# A Minibinder for an Antitoxin SocA-like Panacea Domain

The target was the antitoxin SocA-like Panacea domain-containing protein from Lactobacillales.

Target sequence: MPKLKQLANYLVYSYENHTAARFGDNELKLQMLLYFAQRECLALVGEPLFEENFEGWEEGPVLPELHFFFEEDYDPFEPLEMKKLTEREQFILDRTVFAYGQYEGWYLSESARRETSWRKSRTGLAPAAAGPNLLELGDIREDAKKVRLYDTVFDVYLDELEEFEGEVLKP

Starting binder sequence: HEELEKKLAELFQKREDWIEDNAGKMQRALEAMEEIRAAGGPNAEAELAFYQAEYDFLPLQLEHKLKANERQIAEVREALAQ

Predicted structure:
């Protein structure tokens, strides 16, 4: 059983529990969330979450291995129970859903396409050209350095404190 | 009404499961940090930072999941009042 499929299945599970909404048949959003999960893992752990390489497709970073699952009638609820994910892997995926899950797939696509890793994979291609050049892991690691560990969670907390600048509310 | 009451019970059970699971993960993160501090080593600083980030995240994650659950409970309660 491919590890990547288990990671994707957990990400969908986490999203649905986090939002109380169905993830649906949304490959674009799933691919983008996995890109951000890989980047988050590089930021928090220093190692990749999975070994598969992203390709620089027109819509953004895409894992071809996962794309083929969708072409073969992928069912994210199909039992993939041969290997449980570690708590570390679960945390990375949960945190990614927490930070990015509420955004639409097209918005995540635009965000990913602004990053150096995707842009370098498209160098020398026409804007609408189909890849596939690889996103280099080193470039994703550099993009990860631009994201602080607490950016989405800590910045929200700081904004709440700033809203009460006249008086600081204590917990 | 019978199906809605069953749904409401499931929403409360899911809530309880999440609280218990979250507490377990927080306890294991604390235990991991304690072990890392005791063992030390060249990667201790990075490993402690990882588990601290997890420990800090878990209450925020639970809060969001509970808010979503509360909205579902409110919707079911409104439907039951019809």
């Amino acid at each position: 059983m491919p590890k990547l499929k288990q990671l994707a299945n957990y990400l969908v599970y986490s999203y649905e529990n986090h939002t109380a909404a169905r993830f649906g048949d949304n490959e674009l959003k799933l691919q983008m969330l996995l890109y951000f999960a890989q980047r988050e893992c590089l930021a928090l752990v220093g190692e990749p979450l999975f070994e598969e390489n992203f390709e620089g497709w027109e819509e953004g970073p895409v894992l071809p291995e996962l794309h083929f699952f969708f072409e073969e009638d992928y069912d994210p609820f199909e039992p993939l129970e041969m290997k449980k994910l570690t708590e570390r892997e679960q945390f990375i995926l949960d945190r990614t859903v927490f930070a990015y899950g509420q955004y639409e797939g097209w918005y995540l696509s635009e965000s990913a396409r602004r990053e150096t890793s995707w842009r370098k994979s498209r160098t020398g291609l026409a804007p609408a050209a189909a890849g596939p050049n690889l996103l280099e892991l080193g470039d994703i690691r550099e993009d990860a350095k631009k994201v602080r560990l607490y950016d989405t969670v800590f910045d929200v907390y700081l904004d709440e404190l700033e809203e009460f600048e006249g008086e600081v509310l204590k917990p | 009404h019978e199906e809605l009451e069953k749904k409401l019970a499931e929403l409360f059970q899911k809530r309880e499961d999440w609280i218990e699971d979250n507490a377990g993960k927080m306890q294991r993160a604390l235990e991991a940090m304690e072990e890392i501090r005791a063992a030390g080593g060249p990667n201790a600083e990075a490993e402690l930072a990882f588990y601290q980030a997890e420990y800090d995240f878990l209450p925020l994650q639970l809060e969001h999941k509970l808010k979503a659950n509360e909205r579902q409970i409110a919707e079911v309660r409104e439907a039951l009042a019809q």

All structures and binding effects described here were computed, and none was tested by experiment.

## Step 1: F50W, E54P and L60S

What F50W, E54P and L60S produced was far weaker predicted binding than the starting design, the first baseline. On the binder's second helix, Phe50 had rested against target Leu44, Val45, Arg88 and Phe91, Glu54 against Phe91, and Leu60 lightly against Phe98. The variant could not be placed reliably. Proline disrupts helices and was a plausible cause, but the replacements were not separated.

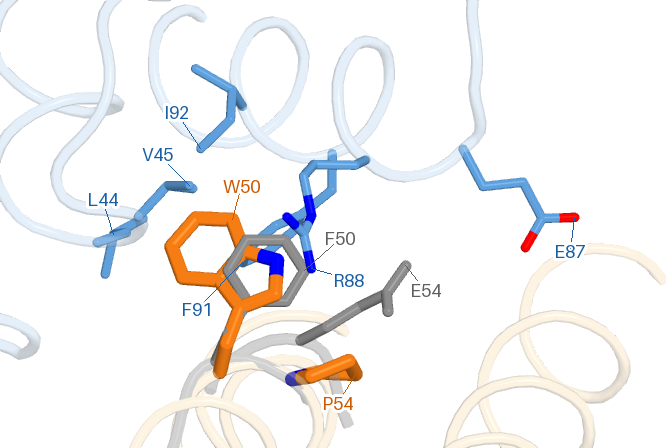
F50W and E54P overlaid on the baseline pose near target Leu44, Val45 and Phe91, with old side chains gray, new ones orange and target residues blue. Dashes in these pictures mark polar contacts in a single prediction; the text counts only contacts that most of the models share.

## Step 2: K25Y

The predicted affinity conferred by K25Y trailed the baseline's by a wide margin. Lys25, on the binder's first helix, had donated a hydrogen bond to target Gln90. Tyrosine gave no dependable pose, perhaps because a rigid, uncharged ring could not stand in for a flexible amine-tipped chain.

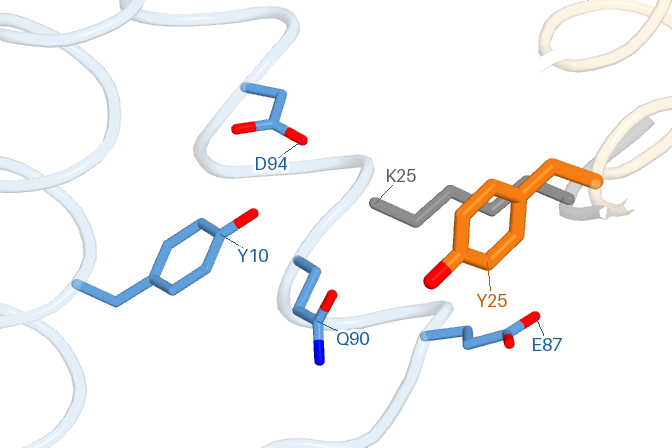
K25Y overlaid on the baseline pose near target Glu87 and Gln90.

## Step 3: F57L, L60F and Q61A

The outcome of F57L, L60F and Q61A was a large predicted loss of binding. Binder Phe57 had nestled among target Phe91, Asp94, Arg95 and Phe98, while Gln61 touched target His18 and hydrogen-bonded to Asp94. No trustworthy complex emerged. Losing an aromatic ring and a polar amide could each have hurt, as could extra bulk at binder position 60.

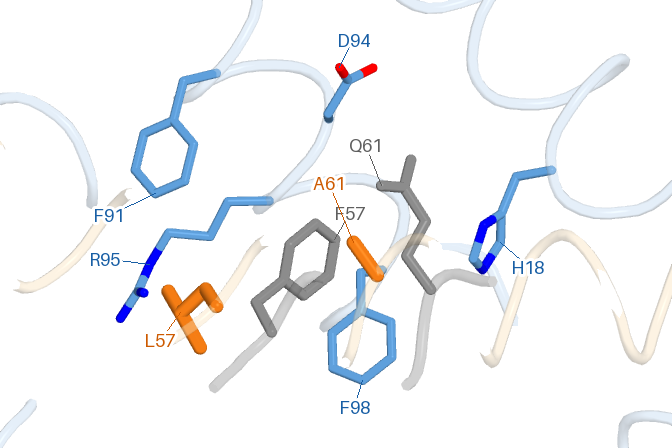
F57L and Q61A beside target His18, Phe91, Asp94 and Phe98.

## Step 4: E54M and L60V

For the E54M and L60V variant, the interface was predicted to bind better, and it became the baseline. Binder Glu54 had held a negative charge close to target Glu87. Methionine kept the contact with target Phe91 and presumably relieved that repulsion. Binder Val60 met target Phe98 and Tyr157, where leucine had only grazed Phe98.

Elsewhere, binder Ala53 settled against target Leu149 and Tyr150, and binder Gln61 gained a hydrogen bond to target His18. Either replacement could have contributed.

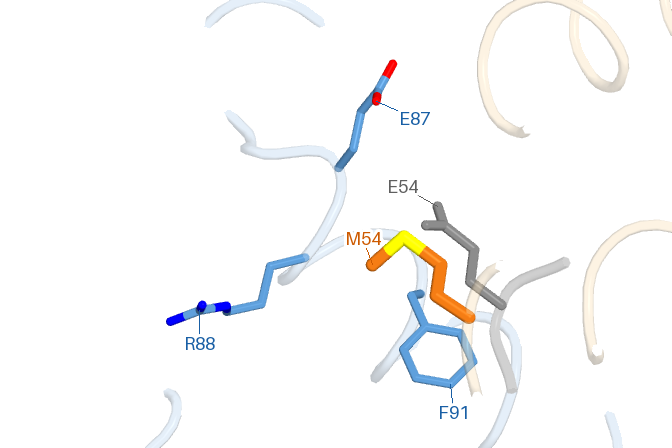
E54M beside target Glu87, Arg88 and Phe91.

## Step 5: W18F

What W18F produced was tighter predicted binding, and the replacement was carried forward. At this first-helix position, both tryptophan and phenylalanine lay against target Asn17. The new contact appeared elsewhere, as a hydrogen bond from the backbone of binder Ala53 to target Tyr150. The smaller ring may have let the binder seat more comfortably, although the local contacts did not explain the gain.

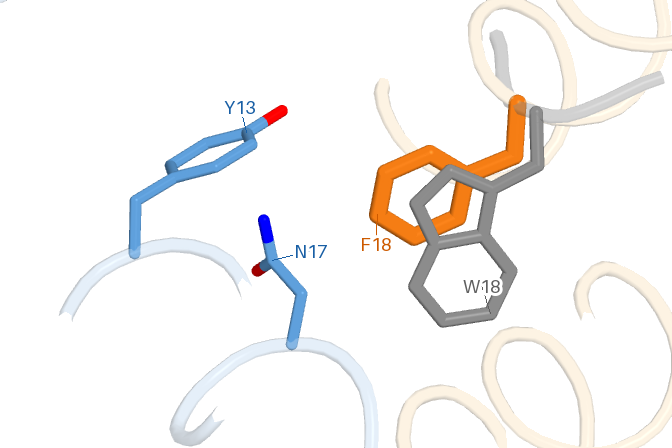
W18F beside target Tyr13 and Asn17.

## Step 6: K25H and R28V

The modeled affinity conferred by K25H and R28V fell far below the baseline's. Binder Lys25 had touched target Glu87 and hydrogen-bonded to Gln90, whereas histidine bonded to Glu87 instead. Binder Val28 still touched Glu87 but could not form arginine's salt bridge, and binder Phe57 lost contact with target Phe154. Removing both positive charges beside an acidic residue probably contributed.

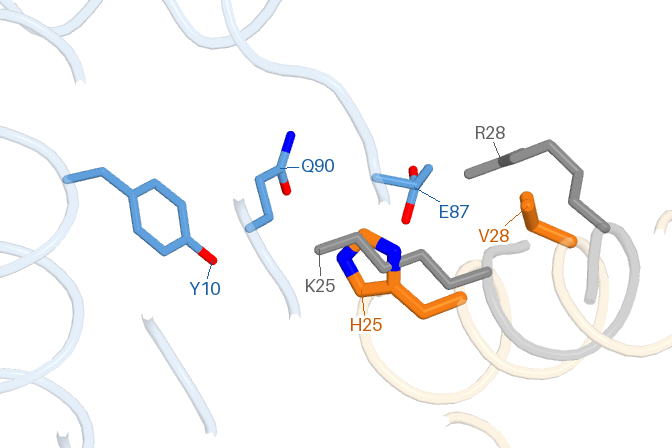
K25H and R28V beside target Glu87 and Gln90.

## Step 7: A53G and F57W

The outcome of A53G and F57W was a steep drop in predicted binding. Binder Gly53 merely brushed target Phe91, giving up alanine's contacts with Leu149 and Tyr150, and binder Asp56 also lost its hold on Tyr150. Binder Trp57 kept phenylalanine's neighbors except target Phe154. Glycine removes a methyl group and tends to loosen helices, which may have released the target's Tyr150 loop, but the larger ring could have shared responsibility.

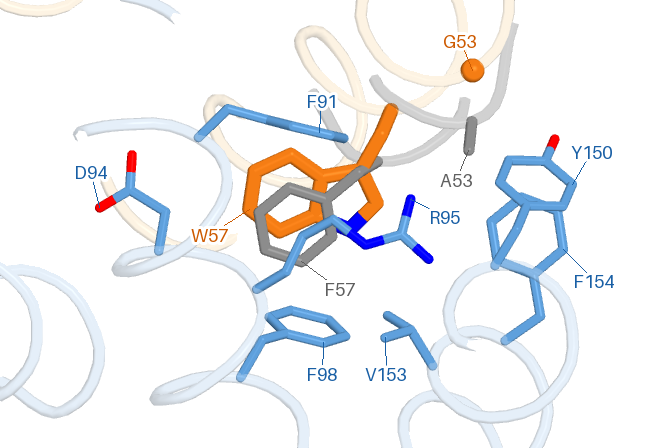
A53G and F57W near target Phe91, Phe98, Tyr150 and Phe154.

## Step 8: K25I

For the K25I variant, the interface was predicted to bind much worse. Isoleucine could not hydrogen-bond to target Gln90 and scarcely reached Glu87. Binder Ala53 also parted from target Leu149 and Tyr150. Together with K25Y, this suggested that the site needed lysine's reach and charged tip.

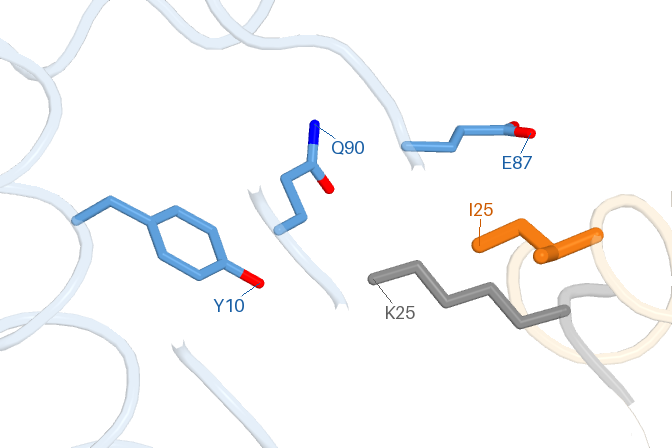
K25I beside target Tyr10, Glu87 and Gln90.

## Step 9: K25H and D56M

What K25H and D56M produced was much weaker computed binding. Binder His25 touched target Glu87 but again lacked the bond to Gln90. On the second helix, Met56 traded aspartate's hydrogen bond to target Tyr150 for a nonpolar contact with Phe154. Binder Ala53 lost Tyr150, and binder Phe57 lost Phe154. Each replacement removed a hydrogen bond, so neither could be singled out.

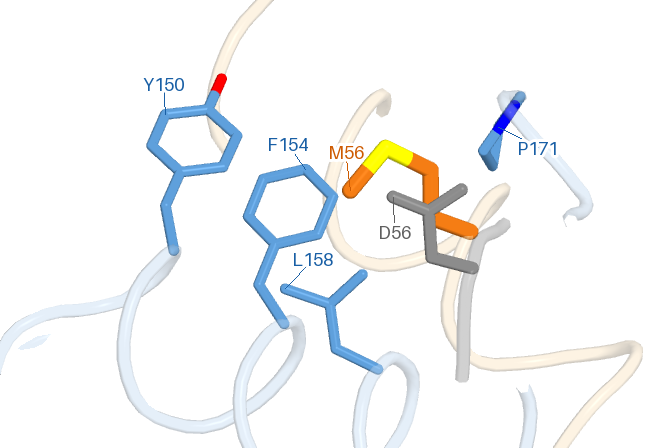
D56M beside target Tyr150 and Phe154.

## Step 10: V60L and Q72L

The predicted affinity conferred by V60L and Q72L roughly equaled that of the baseline, which was retained. Binder Val60 had by now only skimmed target Phe98 and Phe154, while leucine lay against Phe154 and Tyr157. Binder Leu72 touched target Ala20 as glutamine had, and binder Phe57 gained target Val153. That leucine could return without evident cost hinted that E54M had mattered more in step 4.

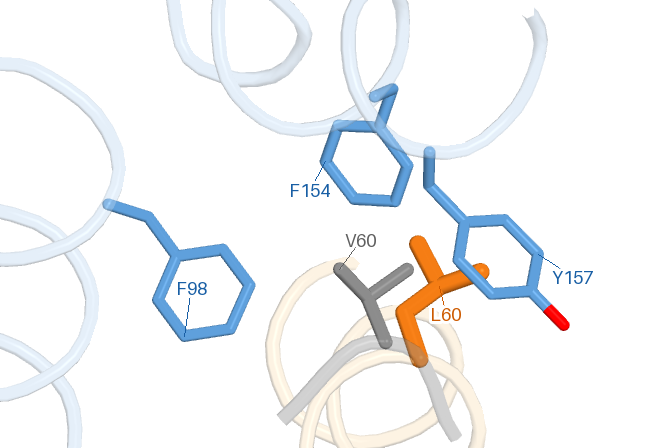
V60L beside target Phe98, Phe154 and Tyr157.

## Step 11: F57Y and K65E

The outcome of F57Y and K65E was a large loss of modeled binding, and the pose shifted. Binder Tyr57 kept target Phe91, Arg95 and Phe98 but lost Asp94 and Phe154. Binder Glu65 added a hydrogen bond to target His18, which lysine had simply touched. Binder Lys25 left target Glu87 and Gln90 for a salt bridge with Asp94, and binder Phe50 lost target Leu44. Either the added hydroxyl or the reversed charge might have displaced the binder.

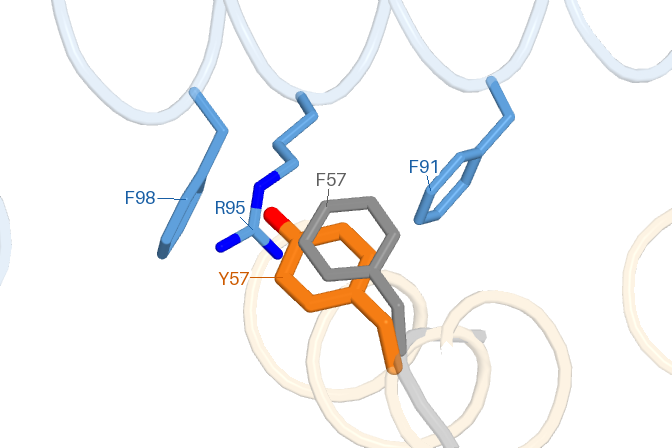
F57Y near target Phe91, Arg95 and Phe98, with the earlier binder overlaid on the variant's pose.

## Step 12: A49F, F57R and R71D

For the A49F, F57R and R71D variant, the interface was expected to bind far worse, and no reliable pose was found. Binder Ala49 had grazed target Leu149, and binder Arg71 had hydrogen-bonded to the backbone of target Thr19. Arginine at binder position 57 would have put a positive charge among aromatic rings and beside target Arg95, a plausible but unisolated cause.

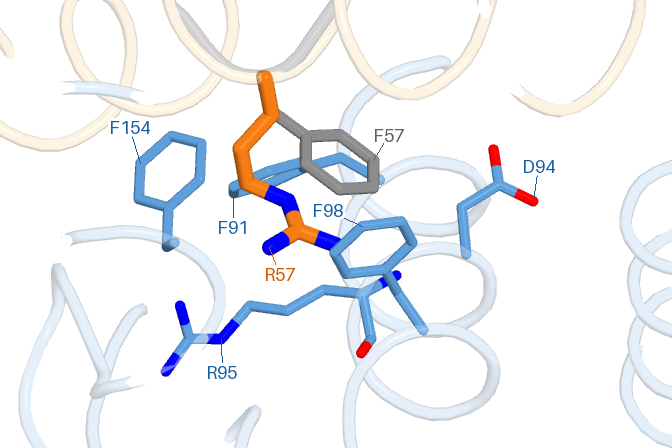
F57R overlaid on the baseline pose near target Phe91, Arg95 and Phe98.

## Step 13: Q61N, H64E and K65R

What Q61N, H64E and K65R produced was tighter predicted binding, making this variant the baseline. Along the second helix, Asn61 kept glutamine's hydrogen bonds to target His18 and Asp94 with a shorter chain. Binder Glu64 retained histidine's contact with target Phe98 and added His18, which binder Ala68 also reached.

Binder Lys65 had touched target His18, whereas arginine lay against Asn17, hydrogen-bonded to Tyr10 and formed a salt bridge with Asp94. Its guanidinium group can serve several partners at once, and this network may have outweighed the loss of binder Ala53's backbone bond to target Tyr150. The gain could be credited only to the replacements together.

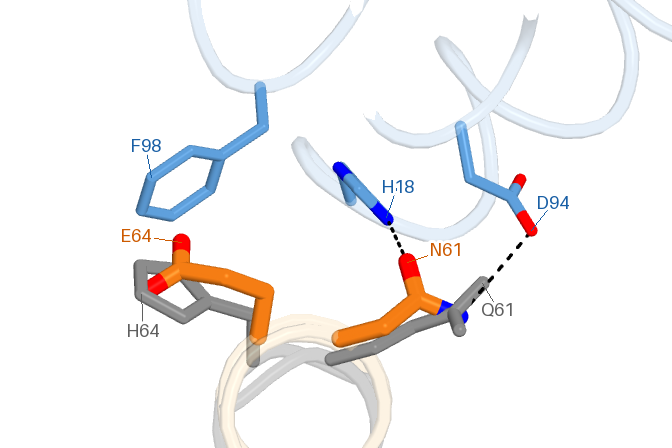
Q61N and H64E beside target His18, Asp94 and Phe98.

## Step 14: F57M, R71N and Q72V

The computed affinity conferred by F57M, R71N and Q72V lagged far behind the baseline's, and the binder's placement was uncertain. Methionine lacked the flat face that binder Phe57 had presented to target Phe91 and Phe98. The shorter binder residues Asn71 and Val72 may also have failed to reach target Thr19 and Ala20.

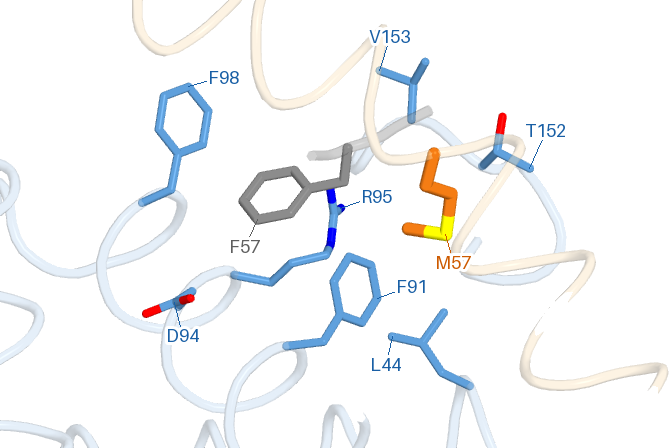
F57M among target Phe91, Asp94, Arg95 and Phe98.

## Step 15: K14Q

The outcome of K14Q was no real change in predicted binding, and the baseline stood. Lys14, on the binder's first helix, had hydrogen-bonded to target Asn17, which glutamine only brushed. That bond apparently contributed little, perhaps because water could satisfy the same groups.

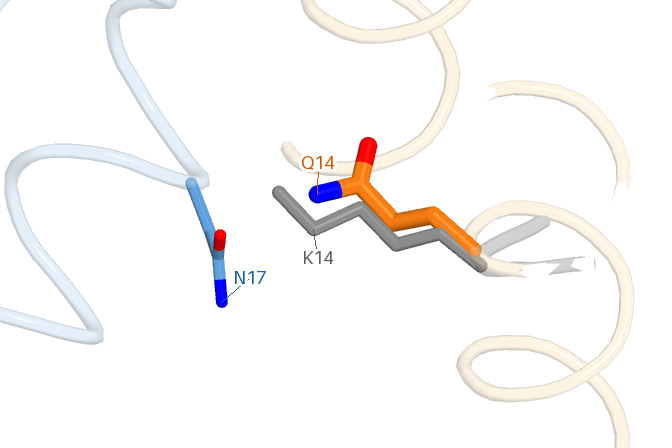
K14Q beside target Asn17.

## Step 16: F57W

For the F57W variant, the interface was predicted to bind worse. Tryptophan kept target Phe91, Arg95 and Phe98 and reached Val153 but lost Asp94, while binder Arg65 gained target His18. Made alone, this replacement suggested that the site fitted phenylalanine better than a larger ring system.

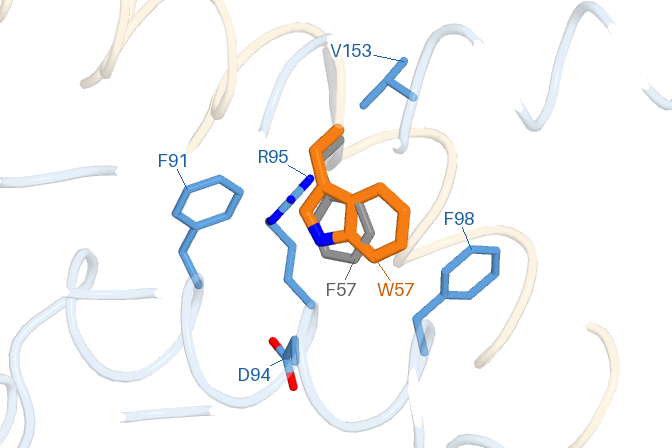
F57W among target Phe91, Asp94, Arg95, Phe98 and Val153.

## Step 17: F50Y

What F50Y produced was essentially unaltered predicted binding, and it was not adopted. Binder Tyr50 preserved phenylalanine's contacts with target Val45, Arg88 and Phe91 but lost Leu44. The site seemed to tolerate a hydroxyl without rewarding it.

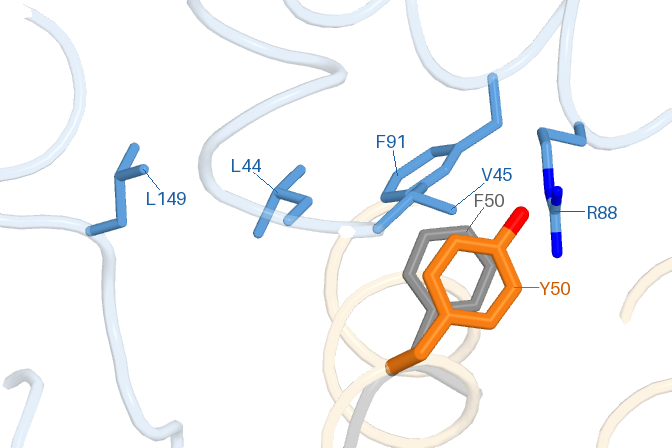
F50Y beside target Leu44, Val45, Arg88 and Phe91.

## The resulting design and the target's preferences

The best design, from step 13, carried W18F, E54M, L60V, Q61N, H64E and K65R. It had a confidently modeled interface and was predicted to bind far better than the starting design.

Final binder sequence: HEELEKKLAELFQKREDFIEDNAGKMQRALEAMEEIRAAGGPNAEAELAFYQAMYDFLPVNLEERLKANERQIAEVREALAQ

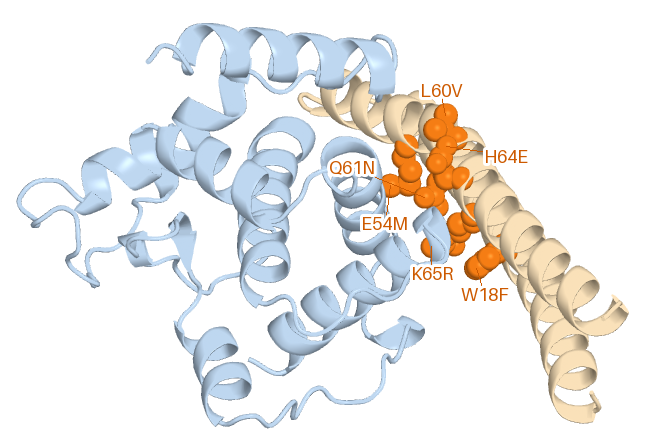
The final complex, with the target pale blue, the binder pale orange and side chains differing from the start shown as orange spheres.

The predictions favored a nonpolar core on the binder's second helix. It comprised phenylalanine at 57 between target Phe91 and Phe98, phenylalanine or tyrosine at 50, and methionine at 54, with valine or leucine acceptable at 60. Binder Ala53 and Asp56 held target Tyr150, and on the first helix phenylalanine was preferred to tryptophan at 18.

Around that core, the predictions favored matched polar groups: binder Lys25 and Arg28 facing target Gln90 and Glu87, and binder Asn61, Glu64 and Arg65 together facing target His18 and Asp94. Binder positions 14 and 72 appeared more permissive.

Above all, the predictions argued against replacing binder Lys25 or Phe57. Less directly, since these features were only changed in combination, they discouraged an acidic side chain near target Glu87 and proline or glycine within the binding helix.